Student: The target is a DUF1488 domain-containing protein from Mesorhizobium: MARIAYCTTIRDELLNIDVLPDFECEVVVSVERDGYIAIDAVYRDGKSLAFGTEFTKSVAADVANHAEIDLNTPGNFYREQALAKEAA

The starting binder is: NNPYAIFASALQEILKNVKDKKEKKEFLKELLKEMVADLFKELEKEDEIDEEEKKEIEKVIDESYKIYKEIKKIIAQ

The two are predicted to dock like this:
Amino acid sequence: MARIAYCTTIRDELLNIDVLPDFECEVVVSVERDGYIAIDAVYRDGKSLAFGTEFTKSVAADVANHAEIDLNTPGNFYREQALAKEAA
Amino acid sequence: NNPYAIFASALQEILKNVKDKKEKKEFLKELLKEMVADLFKELEKEDEIDEEEKKEIEKVIDESYKIYKEIKKIIAQ
């Protein structure tokens, strides 16, 4: 498992607005046997977003979805970081 | 006293005076962006206070998030 710094813009896709631009966080990832990268947790300032209020759980789900796409996209900056950390 | 009642009253008054549907939606979208930013400011305070005050802030955050969801329904209509 690796913990990497991650930055994404949290959008409300239904309304097409940026609700949290440039949201900085950390994601914990693991590489599965078939090479797929799974998102295990989302943290901000050392605090798990998946544990707490309904609001932070919604943000964590959004971040995890964005990160899962990025980390499984060939050539993506965050993918290369995650693979490098796993190899170390 | 109730933040839901305060937001609902202000929203109703604003919607009453705005006749252009597109203008109403743009105003409400901007309000939602400000509410989300404010919610995260409240979360940052949790590290500076005791557990009882932390729970009260979390309650305010969840209540504000309910208002966010109601406004979103209005925009989607």

Tutor: Every structure and outcome here is a computed prediction, not a laboratory measurement.

Student: The first trial is K54E/I75L, in binder helix 4. K54 has no steady partner, while I75 rests on target L15. How would you describe the impact on binding?

Tutor: Negative, by prediction, with no reliable placement on the target. Leucine's different branching may suit L15 less, but the charge reversal could also matter.

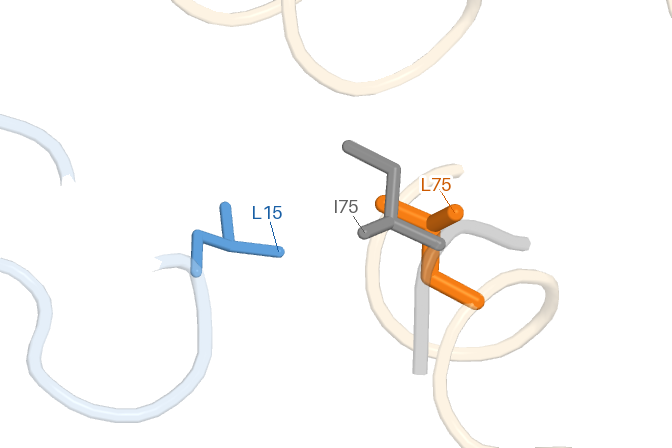
I75L beside target L15, with the old side chain gray, the new one orange and target residues blue. Only one of the repeated predictions is pictured each time, with dashes for its possible hydrogen bonds; the text follows the consensus of the predictions, so the two can differ.

Student: Would ordering K29Q/L39V/D62L/I75L give me a better binder? In helix 2, K29 touches target L15 and I17, and L39 touches F55. In helix 4, D62 meets target T53. K29 and D62 also hydrogen-bond to the target's backbone.

Tutor: No, a worse one is predicted, again without a dependable pose. Leucine cannot make D62's hydrogen bond, though the recurring I75L is also suspect.

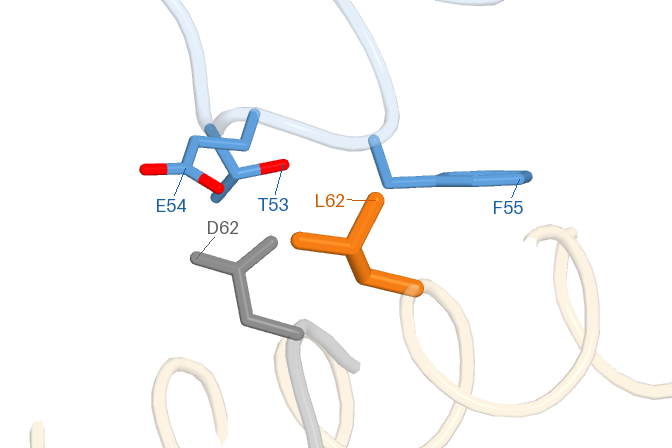
D62L with target T53, E54 and F55.

Student: Is F40M/E44D/E58K/A76L harmful or helpful? F40, in helix 2, lies against target L20, F23, R44, F55 and V59. E44, in helix 3, pairs with target R44. In helix 4, E58 touches target T53 and A76 grazes L14.

Tutor: Very helpful in the prediction, so this becomes the running best. L76 covers target L14 and L15, K58 adds F51, and M40 keeps all its partners except V59. D44 retains the salt bridge, though near the target's like-charged D45. Added hydrophobic contact may outweigh the hydrogen bonds lost by binder D62 and Y65, but no mutation is isolated.

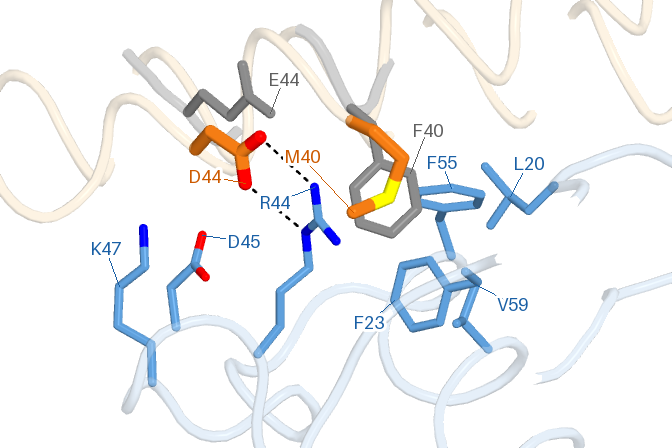
F40M and E44D with target L20, F23, R44, F55 and neighbors.

Student: What consequence does V36K/M40L/K69E/K72R have? V36, in helix 2, shares target L20 and F55 with M40. In helix 4, K69 and K72 form salt bridges with target E54 and D12, respectively.

Tutor: Predicted binding becomes much weaker, with no trustworthy pose. K36 would bring charge into a hydrophobic patch, and E69 would likely repel target E54.

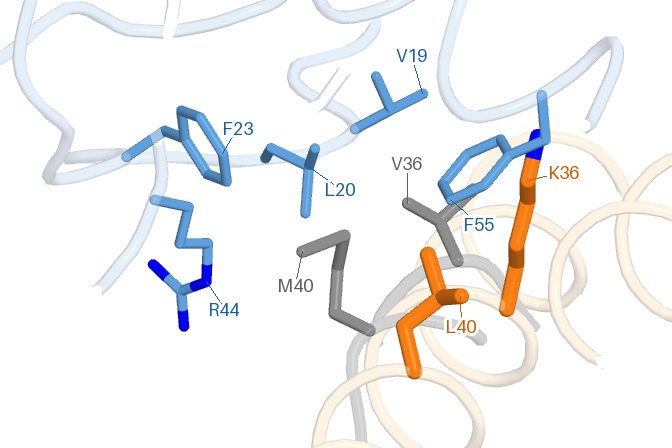
M40L and V36K overlaid on the earlier pose, near target V19, L20 and F55.

Student: Would E46N/K72F be preferred over the running best? E46, in helix 3, only brushes target K47. K72 lies along target L14 and L15 while pairing with D12.

Tutor: No, the running best is expected to bind far better, and the variant finds no convincing placement. Phenylalanine cannot form the salt bridge, which seems likelier to matter than E46's marginal contact.

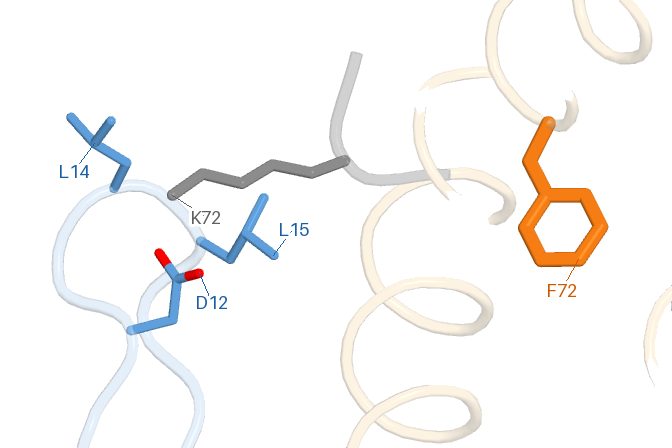
K72F overlaid on the earlier pose, with target D12, L14 and L15.

Student: What is the impact of K33R/V36I/D62E/L76P? K33, in helix 2, touches target I17, and V36 touches V19, L20 and F55. D62 now skims target T53 and E54, and L76 covers L14 and L15.

Tutor: Negligible, the prediction suggests, so the running best stays. I36 keeps the same partners and E62 reaches target T53, while R33, P76 and M40 lose contact. Binder L32 and M35 gain target F55, perhaps compensating.

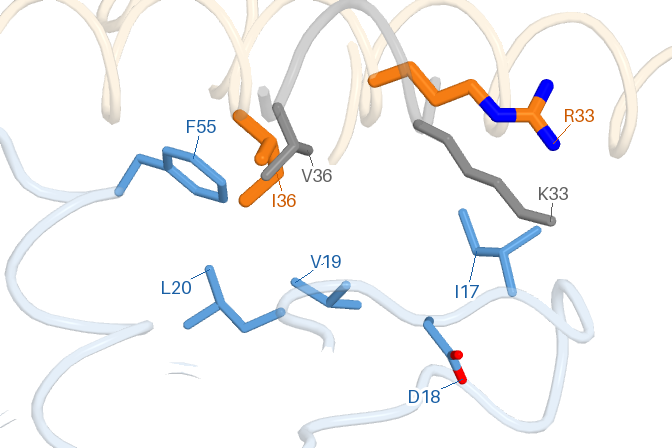
V36I and K33R near target I17, V19, L20 and F55.

Student: Would L32A/L39A give me a better binder? These helix 2 leucines rest on target I17 and F55, respectively.

Tutor: Yes, a better one is predicted, and it is carried forward. The binder shifts: A32 meets target L20 and F55, M35 reaches F55, and K25 replaces K29 in hydrogen-bonding to the backbone of target L15. A39 makes only glancing contact. Smaller side chains plausibly let the helix settle differently.

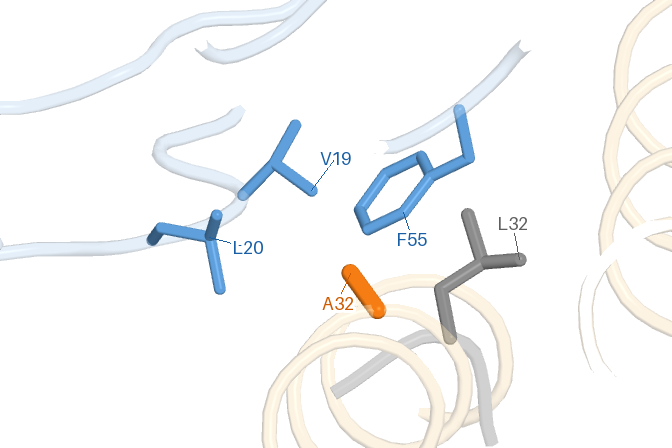
L32A with target V19, L20 and F55, the old binder overlaid on the new pose.

Student: Is M40A/Y68S/K72R/I75V harmful or helpful? M40 now touches target R44 and K47. In helix 4, Y68 hydrogen-bonds to target D12 and touches V19, K72 also holds D12, and I75 meets L15.

Tutor: Very harmful, as modelled, leaving no credible pose. Three side chains shrink, probably stripping away packing. Arginine keeps the charge at 72, but both variants carrying it fare badly.

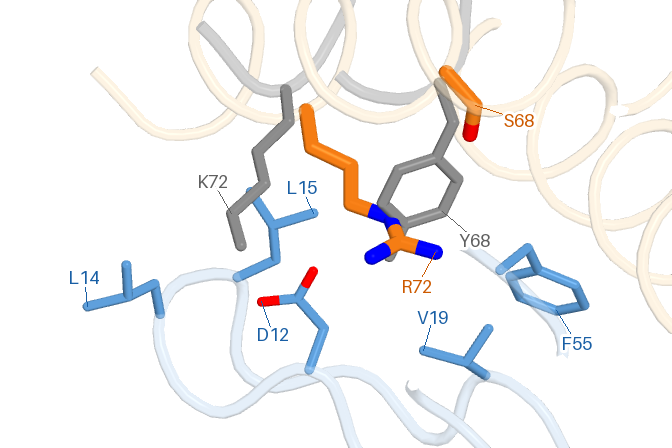
K72R and Y68S overlaid on the earlier pose, near target D12, L15 and V19.

Student: What does D62P/Y65F/K69S/K72E do to binding? Along helix 4, D62 skims target T53 and E54, Y65 lies on E54 and F55, and the lysines pair with E54 and D12.

Tutor: Computed binding becomes far weaker, and the placement is uncertain. Neither salt bridge can survive, E72 would face an acid, and proline may disrupt the helix.

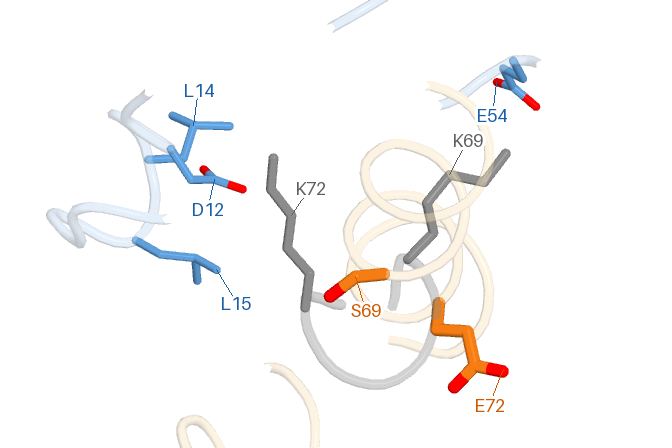
K72E and K69S overlaid on the earlier pose, near target D12 and E54.

Student: Would K33Q/A39L/L43Q/L76Y be preferred? K33 and A39 hardly reach the target. L43, in helix 3, touches target D45 and K47, and L76 covers L14 and L15.

Tutor: No, the running best is predicted to bind better. L39 gains target F55 and T56, and Q43 and Y76 make hydrogen bonds, but Y76 leaves target L15, A32 leaves L20 and V36 leaves F23. Restoring bulk at 39 may disturb the fit.

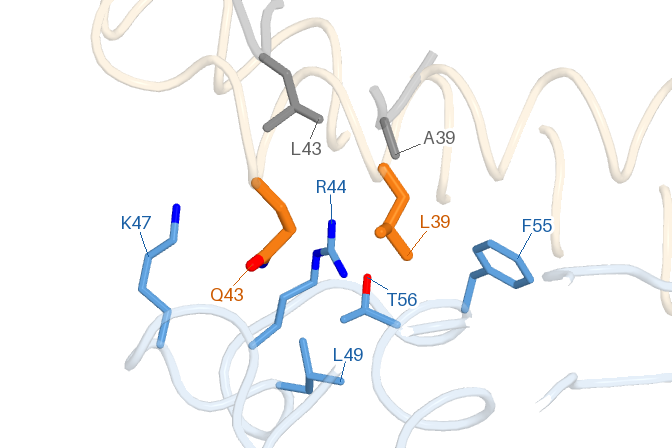
L43Q and A39L near target K47, F55 and T56, the old binder overlaid on the new pose.

Student: How would you describe the impact of E46W/I61L/Y65H/L76E? E46 has no steady partner. In helix 4, I61 touches target T53 and F55, Y65 touches E54 and F55, and L76 covers L14 and L15.

Tutor: Strongly negative, by prediction. H65 keeps its partners and W46 finds none, but L61 loses target F55, E76 only grazes the leucines, and V36 slips off L20 and F23. Thinner hydrophobic packing is the likely cost.

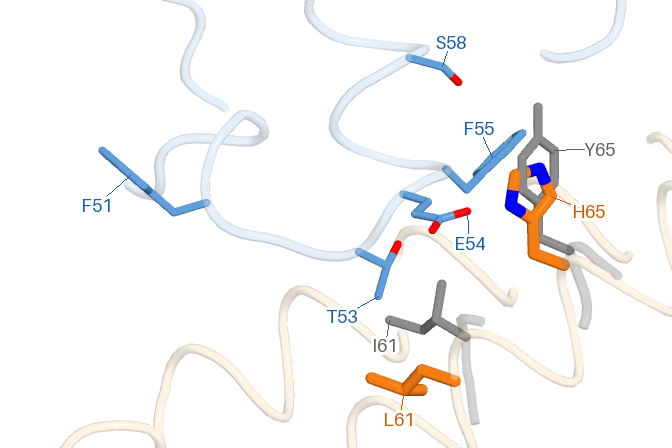
Y65H and I61L near target T53, E54 and F55.

Student: Would A32G/A39K give me a better binder? A32 sits against target L20 and F55, while A39 brushes K47, F51 and T56.

Tutor: No, a much worse one is expected, with no reliable pose. Glycine removes a contacting methyl group and can loosen helices, while lysine may repel target K47.

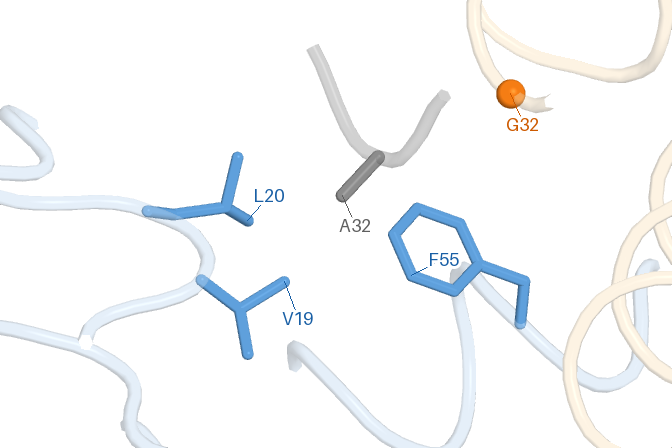
A32G overlaid on the earlier pose, with target V19, L20 and F55.

Student: Is Q12N/L43V/E46L/Y65H harmful or helpful? Binder Q12, in helix 1, and E46 lack steady partners. L43 touches target D45 and K47, and Y65 touches E54 and F55.

Tutor: Very harmful in the prediction, with no settled placement. Y65H appears in another poor variant, so the larger tyrosine ring may matter, but the cause remains unclear.

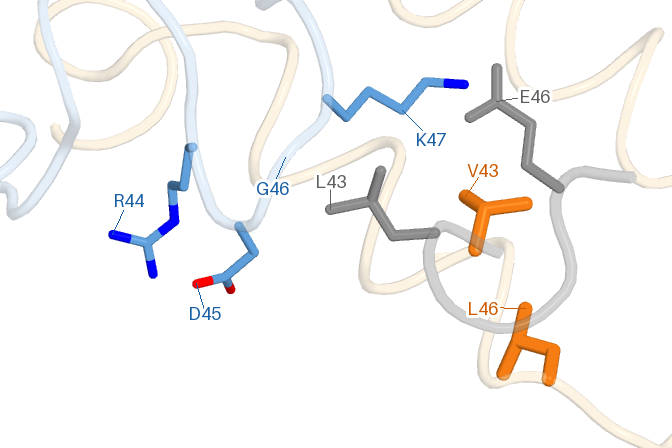
L43V and E46L overlaid on the earlier pose, near target D45 and K47.

Student: What consequence does E46M/K72G have? E46 has no lasting target contact, whereas K72 engages target D12, L14 and L15.

Tutor: Predicted binding becomes much weaker, without a dependable pose. Glycine offers neither charge nor a chain for packing, so K72G is the likelier cause.

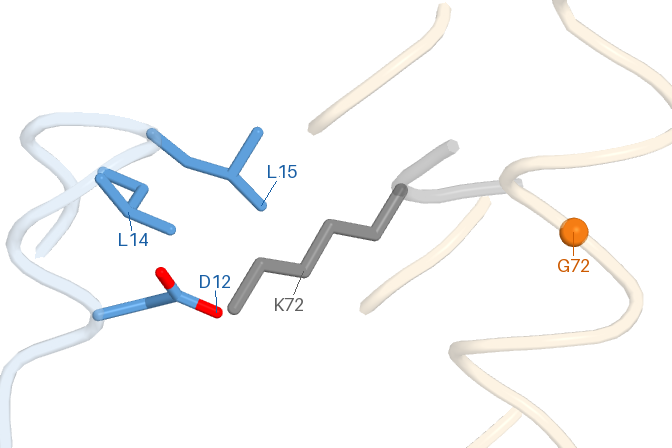
K72G overlaid on the earlier pose, with target D12, L14 and L15.

Student: Would A5D/S9K/M35I/D62E be preferred? A5 and S9, in helix 1, have no steady partners. M35, in helix 2, touches target F55, and D62 skims T53 and E54.

Tutor: No, neither is predicted to bind better, so the running best stays. I35 keeps target F55 and E62 reaches T53, although V36 loses F55. The helix 1 mutations remain off the interface, which probably limits their effect.

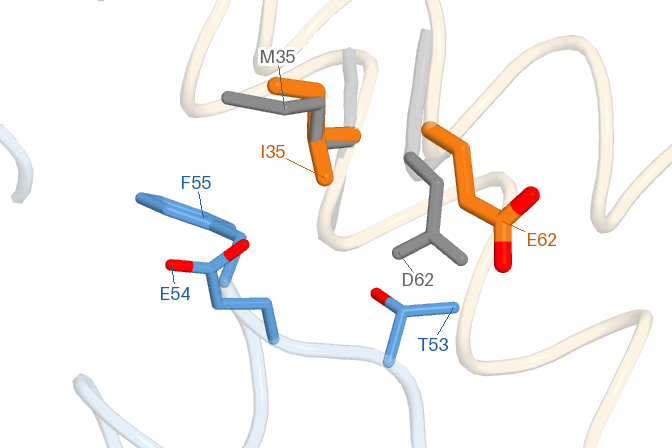
M35I and D62E with target T53, E54 and F55.

Student: What is the impact of P3F/V36M/L43A/D62E? P3, in helix 1, has no steady partner. V36 touches target L20, F23, R44 and F55, L43 touches D45 and K47, and D62 skims T53 and E54.

Tutor: Positive, as computed, making this the running best. M36 leaves target R44 and reaches L49 and V59, keeping its other partners. E62 meets target T53, while F3 and A43 make no steady contact. Since earlier variants with D62E were neutral, methionine filling the hydrophobic patch is a plausible, though unisolated, explanation.

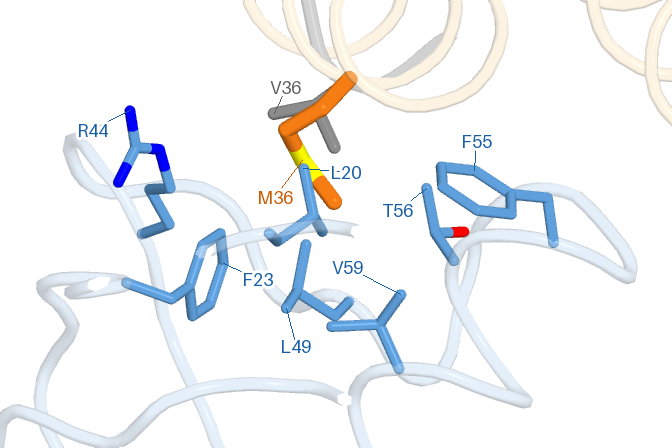
V36M with target L20, F23, L49, F55, V59 and neighbors.

Student: Would A32H/M35R/I61V/K69I give me a better binder? A32, M35 and I61 all touch target F55, and K69 pairs with E54.

Tutor: No, a far worse one is predicted, with no convincing pose. Bulky polar groups may crowd target F55, and isoleucine cannot form the salt bridge.

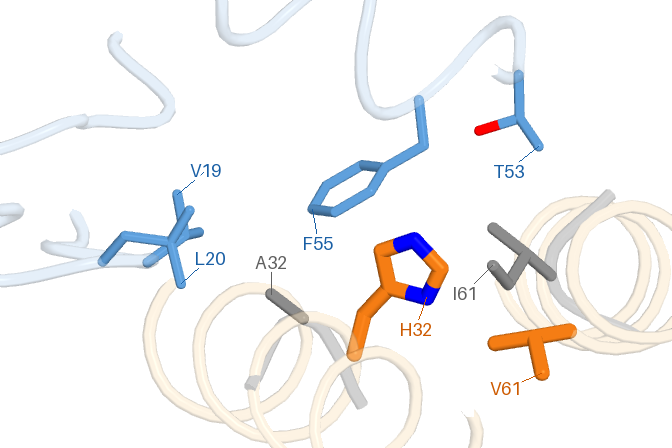
A32H and I61V overlaid on the earlier pose, near target V19, T53 and F55.

Student: Which design is best overall?

Tutor: The one combining F40M/E44D/E58K/A76L, L32A/L39A and P3F/V36M/L43A/D62E, predicted to bind far better than the start: NNFYAIFASALQEILKNVKDKKEKKEFLKELAKEMMADAMKEADKEDEIDEEEKKEIKKVIEESYKIYKEIKKIILQ

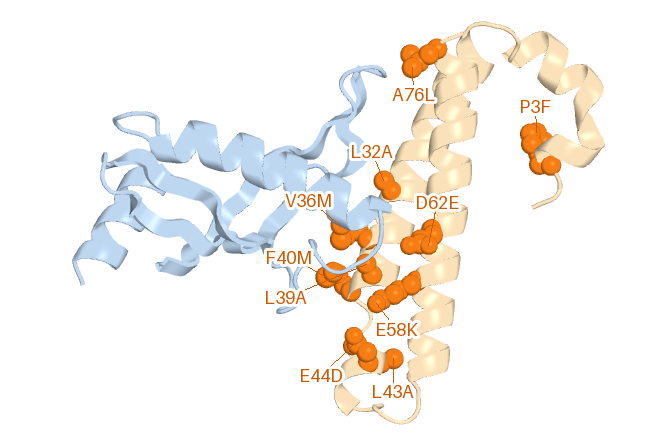
The final complex, with the target pale blue, the binder pale orange and changed side chains as orange spheres.

Student: What does this target want from a binder?

Tutor: The predictions favor hydrophobic coverage of target F55 by binder A32, M35, M36, I61 and Y65. They favor small side chains at 32 and 39, and a long nonpolar one at 36 reaching target L20, F23, L49 and V59. Binder I75 and L76 cover the target's L14 and L15 loop, with K25 bonding to its backbone.

They also favor K69 opposite target E54, and K72 with Y68 opposite D12. Avoid charge in the hydrophobic patch, glycine at 32, and replacing either of those two lysines. Every variant changing K72 fares far worse, although mutations always come in groups, so each position's role remains an inference.